Student: This site on the ribosome maturation factor RimM, from an Acidobacteriota bacterium, mixes hydrophobic side chains with glycine-rich loops and charges of both signs. How does a 65-residue minibinder cover the greasy parts while suiting their polar neighbours?

The target is: MGHRMTSSDDRLGESAVVGRIARTHGLRGQLVVNPETDFPVDRFKVGAVMDACQAGQHDPVTVSSVRFHQGRPILALEGISTIEAAESLIGAELRVPLTALQELPSGMFYHHDLVGCAVQTCDGTPVGSVAAVQGAADGSVLVVRTSTGEILVPLAAEICRRVDPETRTIEIAPPDGLLELNVTKRSRSGR

The starting binder is: MYREFYVDGKMVLRMELDDDGEIRYFFNPDAELSEEDREELARWLGRNANIFYRMRREILRRRAQ

Computed backbone of the complex, before any changes:
């Protein structure tokens, strides 16, 4: 079998609750959430999109700011800037598609956990360390600082064969030429 | 198939996928990249790696049938 089923059509997928809105906080309509996920810091981050579900209504919401207090996220949501608007959401479930959960728990990597990881080839040869994770929604790359500069390593399973944030290591199987993608100049003019 | 990334009319990086599913990278050592160019290259590379590895899986699947 050379291709997997496309996650069984995300439009037909079930969803899971990742939190419940408990109360309002502050004068600008922030919301305290009781999390129902093992990974609340990564779930409740700026830019996260979820469905706010209440009384049969499902409305997408986007996190515009977040902070944590005693393990509970305090969120601001785009378009919700008053206490009155926030009060209408008390009791709502925050839900994500099950495919989003699958992407996160197993084989998934939070970008902030990757920064600082040691990068080596599968035979143990050191390459460098992750300085940043960059890229677009349709593909990310590791910026790996080496002894001679920085290289770009796509975050793809065929290249990044083992990614272990707990031991802070990444093993790669680079295609021919990938490691030469590093330009070392004494001074970069910003061009 | 192949795809190339250019800055100011100069090739910076060429990605190739051949009929056997091999992927190769050809980097222009004379390329100079601003920070903005590097960010654009990172976006381009991430997207094209996903495309190339999807195509590679299809090539290998066809050969296994």
């Amino acid at each position: 079998m050379g291709h997997r089923m496309t996650s069984s059509d995300d439009r037909l997928g079930e969803s899971a609750v990742v939190g419940r809105i408990a109360r309002t906080h502050g004068l600008r309509g922030q919301l305290v959430v009781n999390p129902e996920t093992d990974f609340p810091v990564d779930r409740f981050k700026v830019g996260a999109v979820m469905d706010a579900c209440q009384a049969g209504q499902h409305d997408p919401v986007t996190v515009s700011s977040v902070r944590f207090h005693q393990g509970r996220p305090i969120l601001a949501l785009e378009g919700i800037s008053t206490i009155e608007a926030a009060e209408s959401l008390i009791g709502a479930e925050l839900r994500v598609p099950l495919t989003a959960l699958q992407e996160l728990p197993s084989g998934m990597f939070y970008h902030h956990d990757l920064v600082g990881c040691a990068v080596q080839t599968c035979d143990g040869t050191p390459v460098g360390s992750v300085a940043a994770v960059q890229g677009a929604a349709d593909g990310s790359v590791l910026v790996v600082r080496t002894s001679t500069g920085e290289i770009l390593v796509p975050l793809a399973a065929e290249i990044c064969r083992r990614v272990d944030p707990e031991t802070r290591t990444i093993e790669i199987a680079p295609p021919d030429g990938l490691l030469e993608l590093n330009v070392t100049k004494r001074s970069r003019s910003g061009r | 198939m192949y795809r190339e990334f250019y800055v100011d009319g100069k090739m910076v990086l060429r990605m190739e996928l051949d009929d056997d599913g091999e992927i190769r990278y050809f980097f222009n050592p004379d390329a100079e990249l601003s920070e903005e160019d590097r960010e654009e290259l990172a976006r381009w590379l991430g997207r094209n790696a996903n495309i190339f590895y999807r195509m590679r899986r299809e090539i290998l699947r066809r050969r296994a049938q």

Tutor: We can judge each variant against the current lead, beginning with that binder. All structures and outcomes here come from comparing computed models, not from measurements.

Student: Could A42M/G46L weaken the interaction with the target?

Tutor: Yes, it is predicted to weaken it, so the starting design stays. Both small residues lie on the binder's helix, with A42 grazing target Q134, G135, V141 and L152, and G46 grazing the stretch from D138 to V141. Larger side chains may not fit there, but the variant has no reliable pose to show whether either clashes.

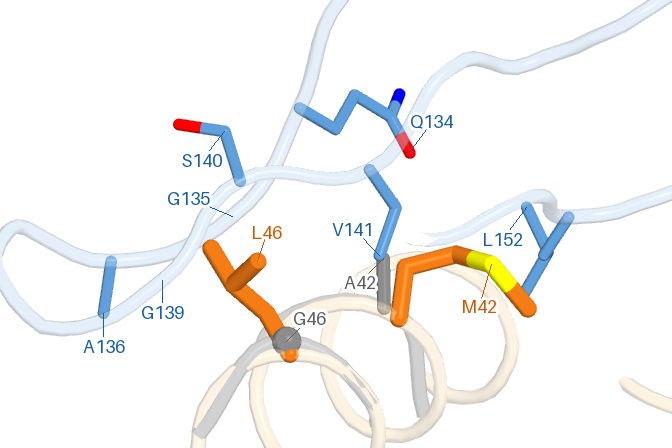
A42M/G46L is laid onto the earlier pose near target Q134, G135, S140, V141 and L152, with old side chains gray, new ones orange and target residues blue. These views use one predicted model apiece and draw its polar contacts as dashes; the description keeps to bonds found in a majority of the models.

Student: Is R38H/L45V a gain-of-affinity pair of swaps?

Tutor: No, predicted affinity falls sharply, and both are dropped. On the binder's helix, R38 forms a salt bridge with target E150, while L45 rests against target V141, L152 and P154. Histidine is mostly neutral and valine is shorter than leucine, so both contacts could suffer. That is an inference, since the variant's placement is uncertain.

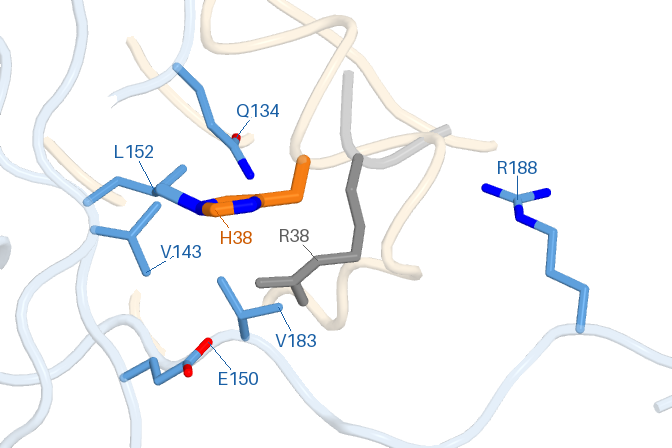
R38H is shown with target E150, L152 and V183.

Student: What does S34T/R47E do to complex formation?

Tutor: It is predicted to disfavour it, so neither swap is kept. Binder loop position 34 has no lasting contact either way. Helix residue R47 lies against target D138 and forms a salt bridge with it, whereas glutamate only brushes G139. Binder L13 and R43 also lose contact with target L181 and G135, respectively. Repulsion between the two acids is a plausible cause.

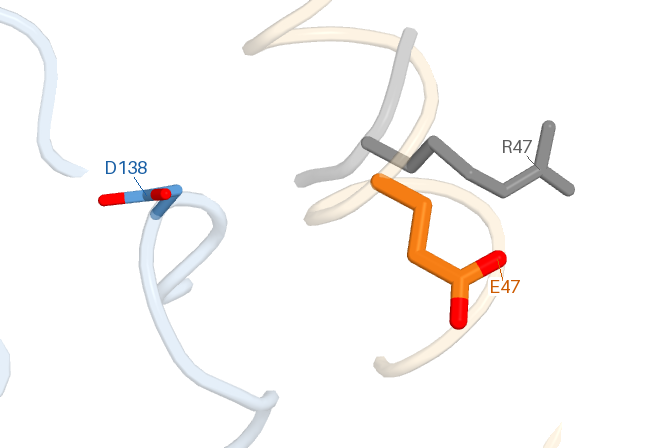
R47E is shown beside target D138.

Student: How would you characterise the binding outcome of Y25F?

Tutor: Predicted binding is greatly improved, and this variant becomes the current lead. On the binder's third strand, either ring sits against target P175, G177 and L178, with a backbone-to-backbone hydrogen bond to D176. These unchanged contacts don't explain the gain. Perhaps removing the hydroxyl avoids the cost of stripping water from it in a largely nonpolar spot.

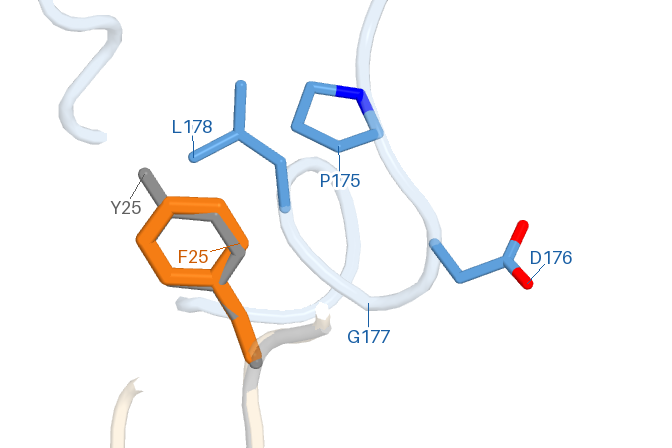
Y25F is shown with target P175, D176, G177 and L178, the old binder laid onto the new pose.

Student: Could P29E/E39R weaken the interaction?

Tutor: Unlikely; it is expected to strengthen it, and both swaps join the current lead. Binder loop residue P29 has no steady partner, but glutamate forms a salt bridge with target K185. On the helix, E39 skims target Q134, while arginine makes no consistent contact. The new charge pair may help, although the binder also shifts and neither swap is tested alone.

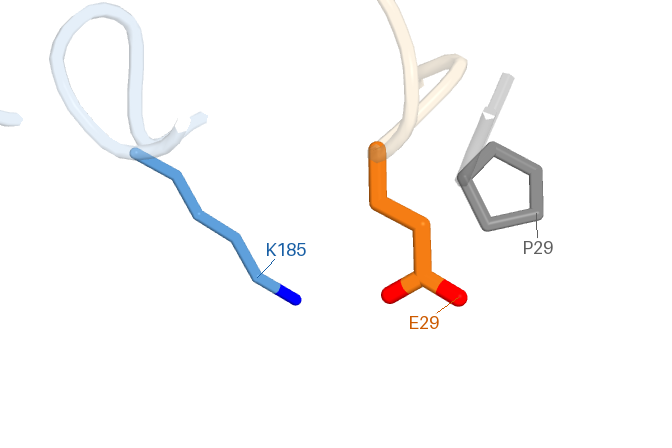
P29E is shown beside target K185.

Student: Does E22K/R47K bring a gain in affinity?

Tutor: Yes, modelled affinity improves, and both are carried forward. On the binder's third strand, E22 has no stable contact, whereas lysine forms a salt bridge with target D176. Binder K47 still touches target D138 but lacks arginine's salt bridge, and binder R38 loses a contact with target T184. The new pairing may outweigh those losses, though the swaps' effects cannot be separated.

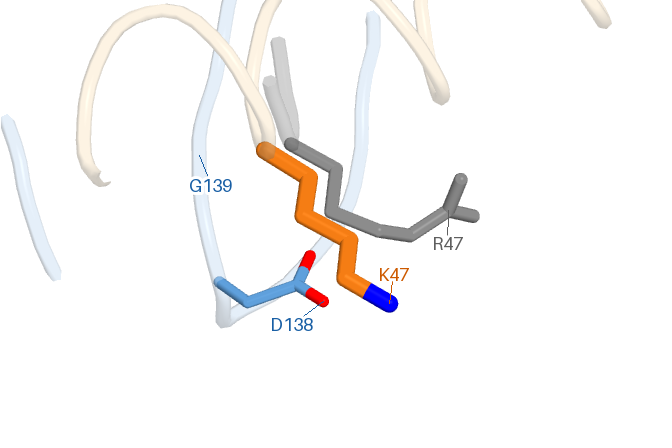
R47K is shown with target D138 and G139.

Student: Predict the outcome of F27I on complex formation.

Tutor: Complex formation is predicted to be strongly disfavoured, so F27 stays. This third-strand ring lies against target L181 and N182. Isoleucine meets E180 and L181 instead, and binder L33 loses target V183. Both side chains are hydrophobic, which suggests that the ring's size or flat shape matters.

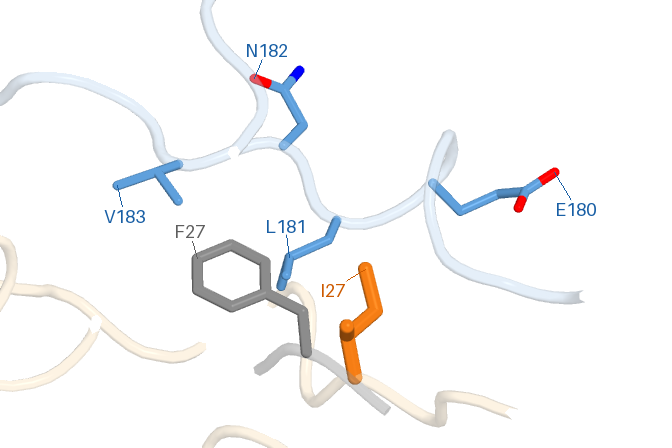
F27I is shown with target E180, L181, N182 and V183.

Student: Characterise the binding outcome of Y53F.

Tutor: Computed binding is essentially unchanged, and the current lead keeps tyrosine. This helix residue contacts target E158 and I159; phenylalanine retains both and adds A156. The hydroxyl appears dispensable.

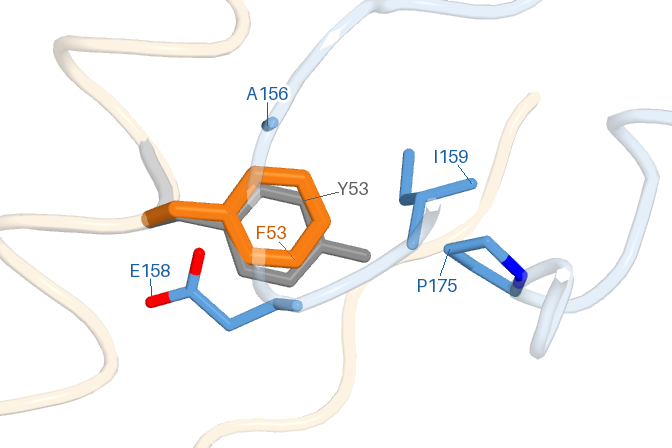
Y53F is shown with target A156, E158 and I159, the old binder laid onto the new pose.

Student: Could R43Y weaken the interaction?

Tutor: Yes, the prediction is a weaker interaction, so R43 remains. From the binder's helix, arginine lies against target G135, while tyrosine contacts A136. A flexible, positive side chain may suit this loop better, given the target's nearby D138, although R43 shows no salt bridge.

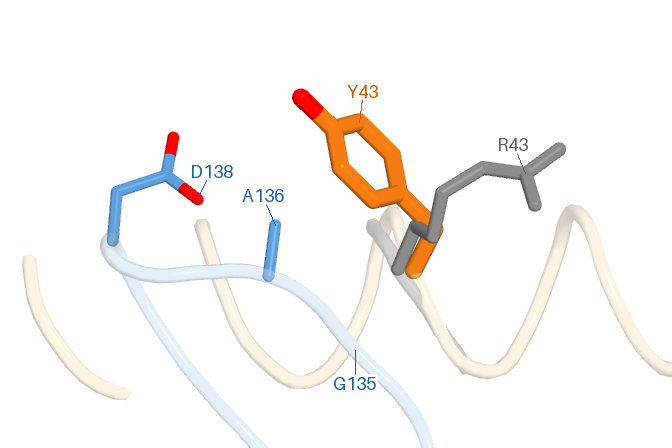
R43Y is shown with target G135, A136 and D138.

Student: Is D8T/A49L a gain-of-affinity change?

Tutor: No, it greatly reduces predicted affinity and is set aside. Binder loop position 8 has no persistent contact before or after. Helix position 49 touches target P154 with either side chain, so the contacts alone don't explain the drop. Leucine may be too bulky against the proline, but D8T could also affect the binder's fold.

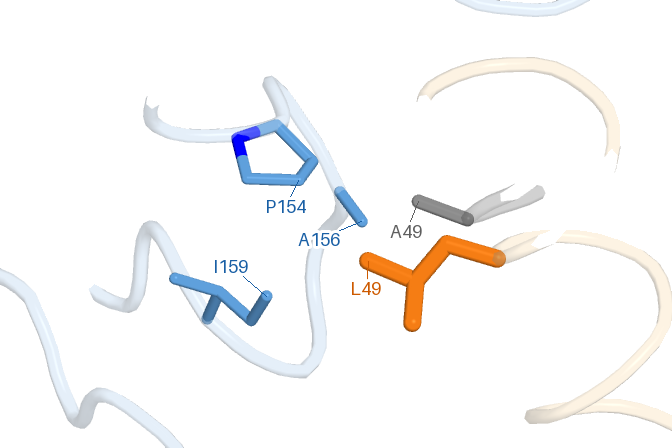
A49L is shown with target P154, A156 and I159.

Student: How should K22R/L33A affect complex formation?

Tutor: It is predicted to disfavour it strongly, and the current lead stands. Binder R22 preserves the salt bridge with target D176. In the binder's loop, however, L33 leans on target V183, whereas alanine has no steady contact, and the pose moves. Losing that hydrophobic contact seems the likelier cause, though K22R may contribute.

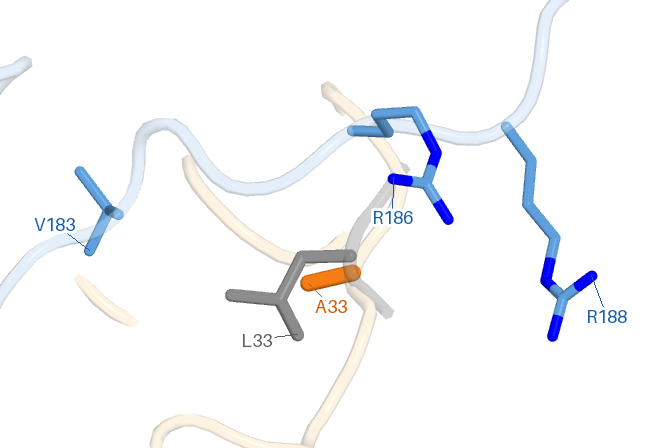
L33A is shown with target V183, R186 and R188.

Student: What is the binding outcome of E29P/L41V?

Tutor: Predicted binding is severely impaired, so neither is kept. Restoring proline to the binder's loop replaces the salt bridge to target K185 with a backbone hydrogen bond. On the helix, L41 sits against target L152, while the shorter valine only just reaches L152 and V183. Both the lost charge pair and the looser packing could matter.

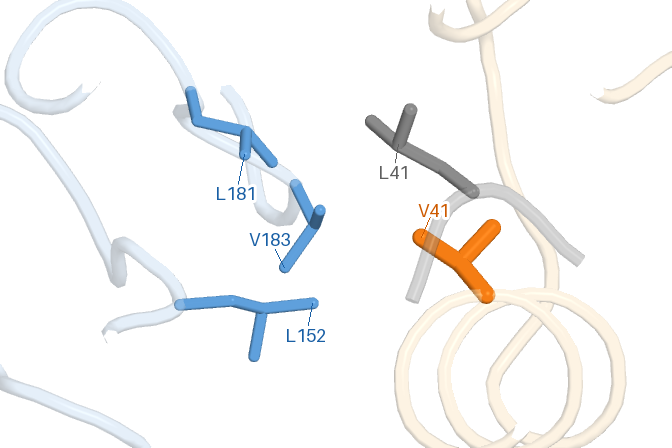
L41V is shown with target L152, L181 and V183.

Student: Could D30R/Y53L weaken the interaction?

Tutor: Unlikely; it is expected to stay similar, and the current lead is retained. Binder loop position 30 has no regular partner with either charge. Leucine at 53 keeps tyrosine's contacts with target E158 and I159, and binder R38 gains one with target T184. Position 53 apparently does not require an aromatic ring.

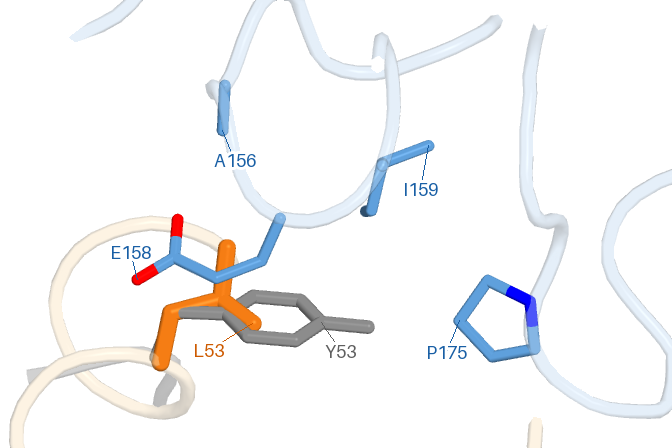
Y53L is shown with target A156, E158 and I159.

Student: Is L33D a gain-of-affinity swap?

Tutor: No, computed affinity drops steeply, so L33 stays. Aspartate gives up the loop's contact with target V183 and only grazes R188, without a salt bridge. This single swap supports the inference from K22R/L33A that position 33 needs a hydrophobic side chain long enough to reach the valine.

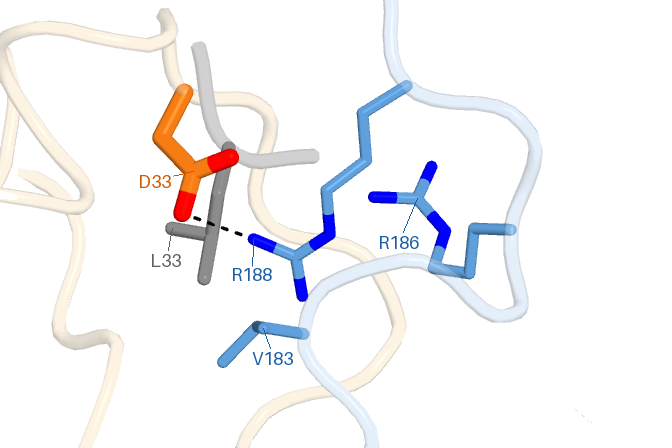
L33D is shown with target V183, R186 and R188.

Student: Predict the outcome of A31K/L41R on complex formation.

Tutor: It is predicted to be strongly disfavoured, and both swaps are dropped. Binder loop position 31 makes no lasting contact in either form. Arginine at 41 only brushes target L152, where leucine packed against it. The pose shifts, binder F27 loses target N182, and binder L33 and R38 lose target V183. A charge on this hydrophobic patch plausibly unsettles its neighbours, though L41R is not tested alone.

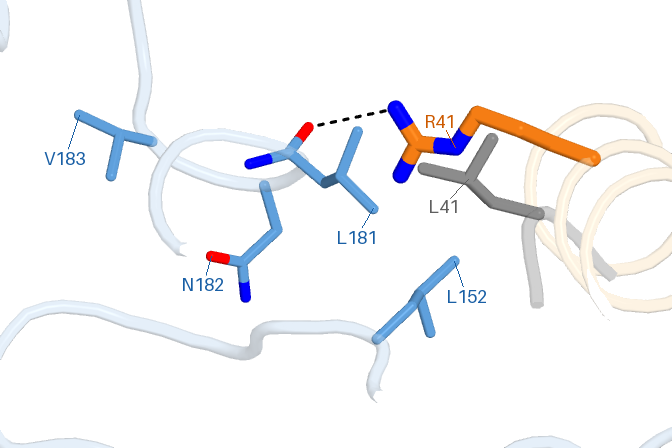
L41R is shown with target L152, L181, N182 and V183.

Student: Which design comes out best overall?

Tutor: The one carrying E22K/Y25F/P29E/E39R/R47K. It is predicted to bind far better than the start, and its interface is modelled with confidence.

Its sequence is: MYREFYVDGKMVLRMELDDDGKIRFFFNEDAELSEEDRRELARWLGKNANIFYRMRREILRRRAQ

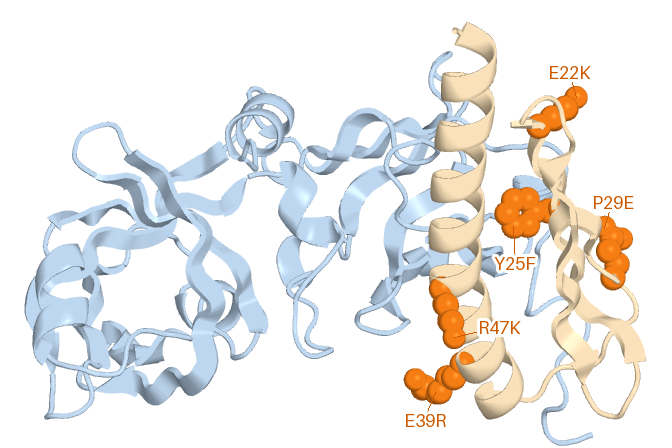
The whole final complex is shown with the target pale blue, the binder pale orange and the E22K/Y25F/P29E/E39R/R47K side chains as orange spheres.

Student: So what does this target want from a binder?

Tutor: The predictions favour a closely fitted hydrophobic centre. On the binder's strand, that means phenylalanine at 25 against target P175 and L178, the one gain traced to a single swap, and at 27 against target L181. Leucine suits binder position 33 against target V183 and, judging from paired swaps, 41 and 45 around target L152. Paired swaps also suggest keeping binder positions 42, 46 and 49 small, while 53 accepts tyrosine, phenylalanine or leucine.

Around that centre they favour complementary charges: binder K22 by target D176, E29 by target K185, and a positive residue at 47 by target D138. Binder R57 also pairs with target E158, though no variant tests it. They argue against shortening those leucines, putting a charge at 33 or 41, replacing F27 with isoleucine or R43 with tyrosine, and facing target D138 with another acid.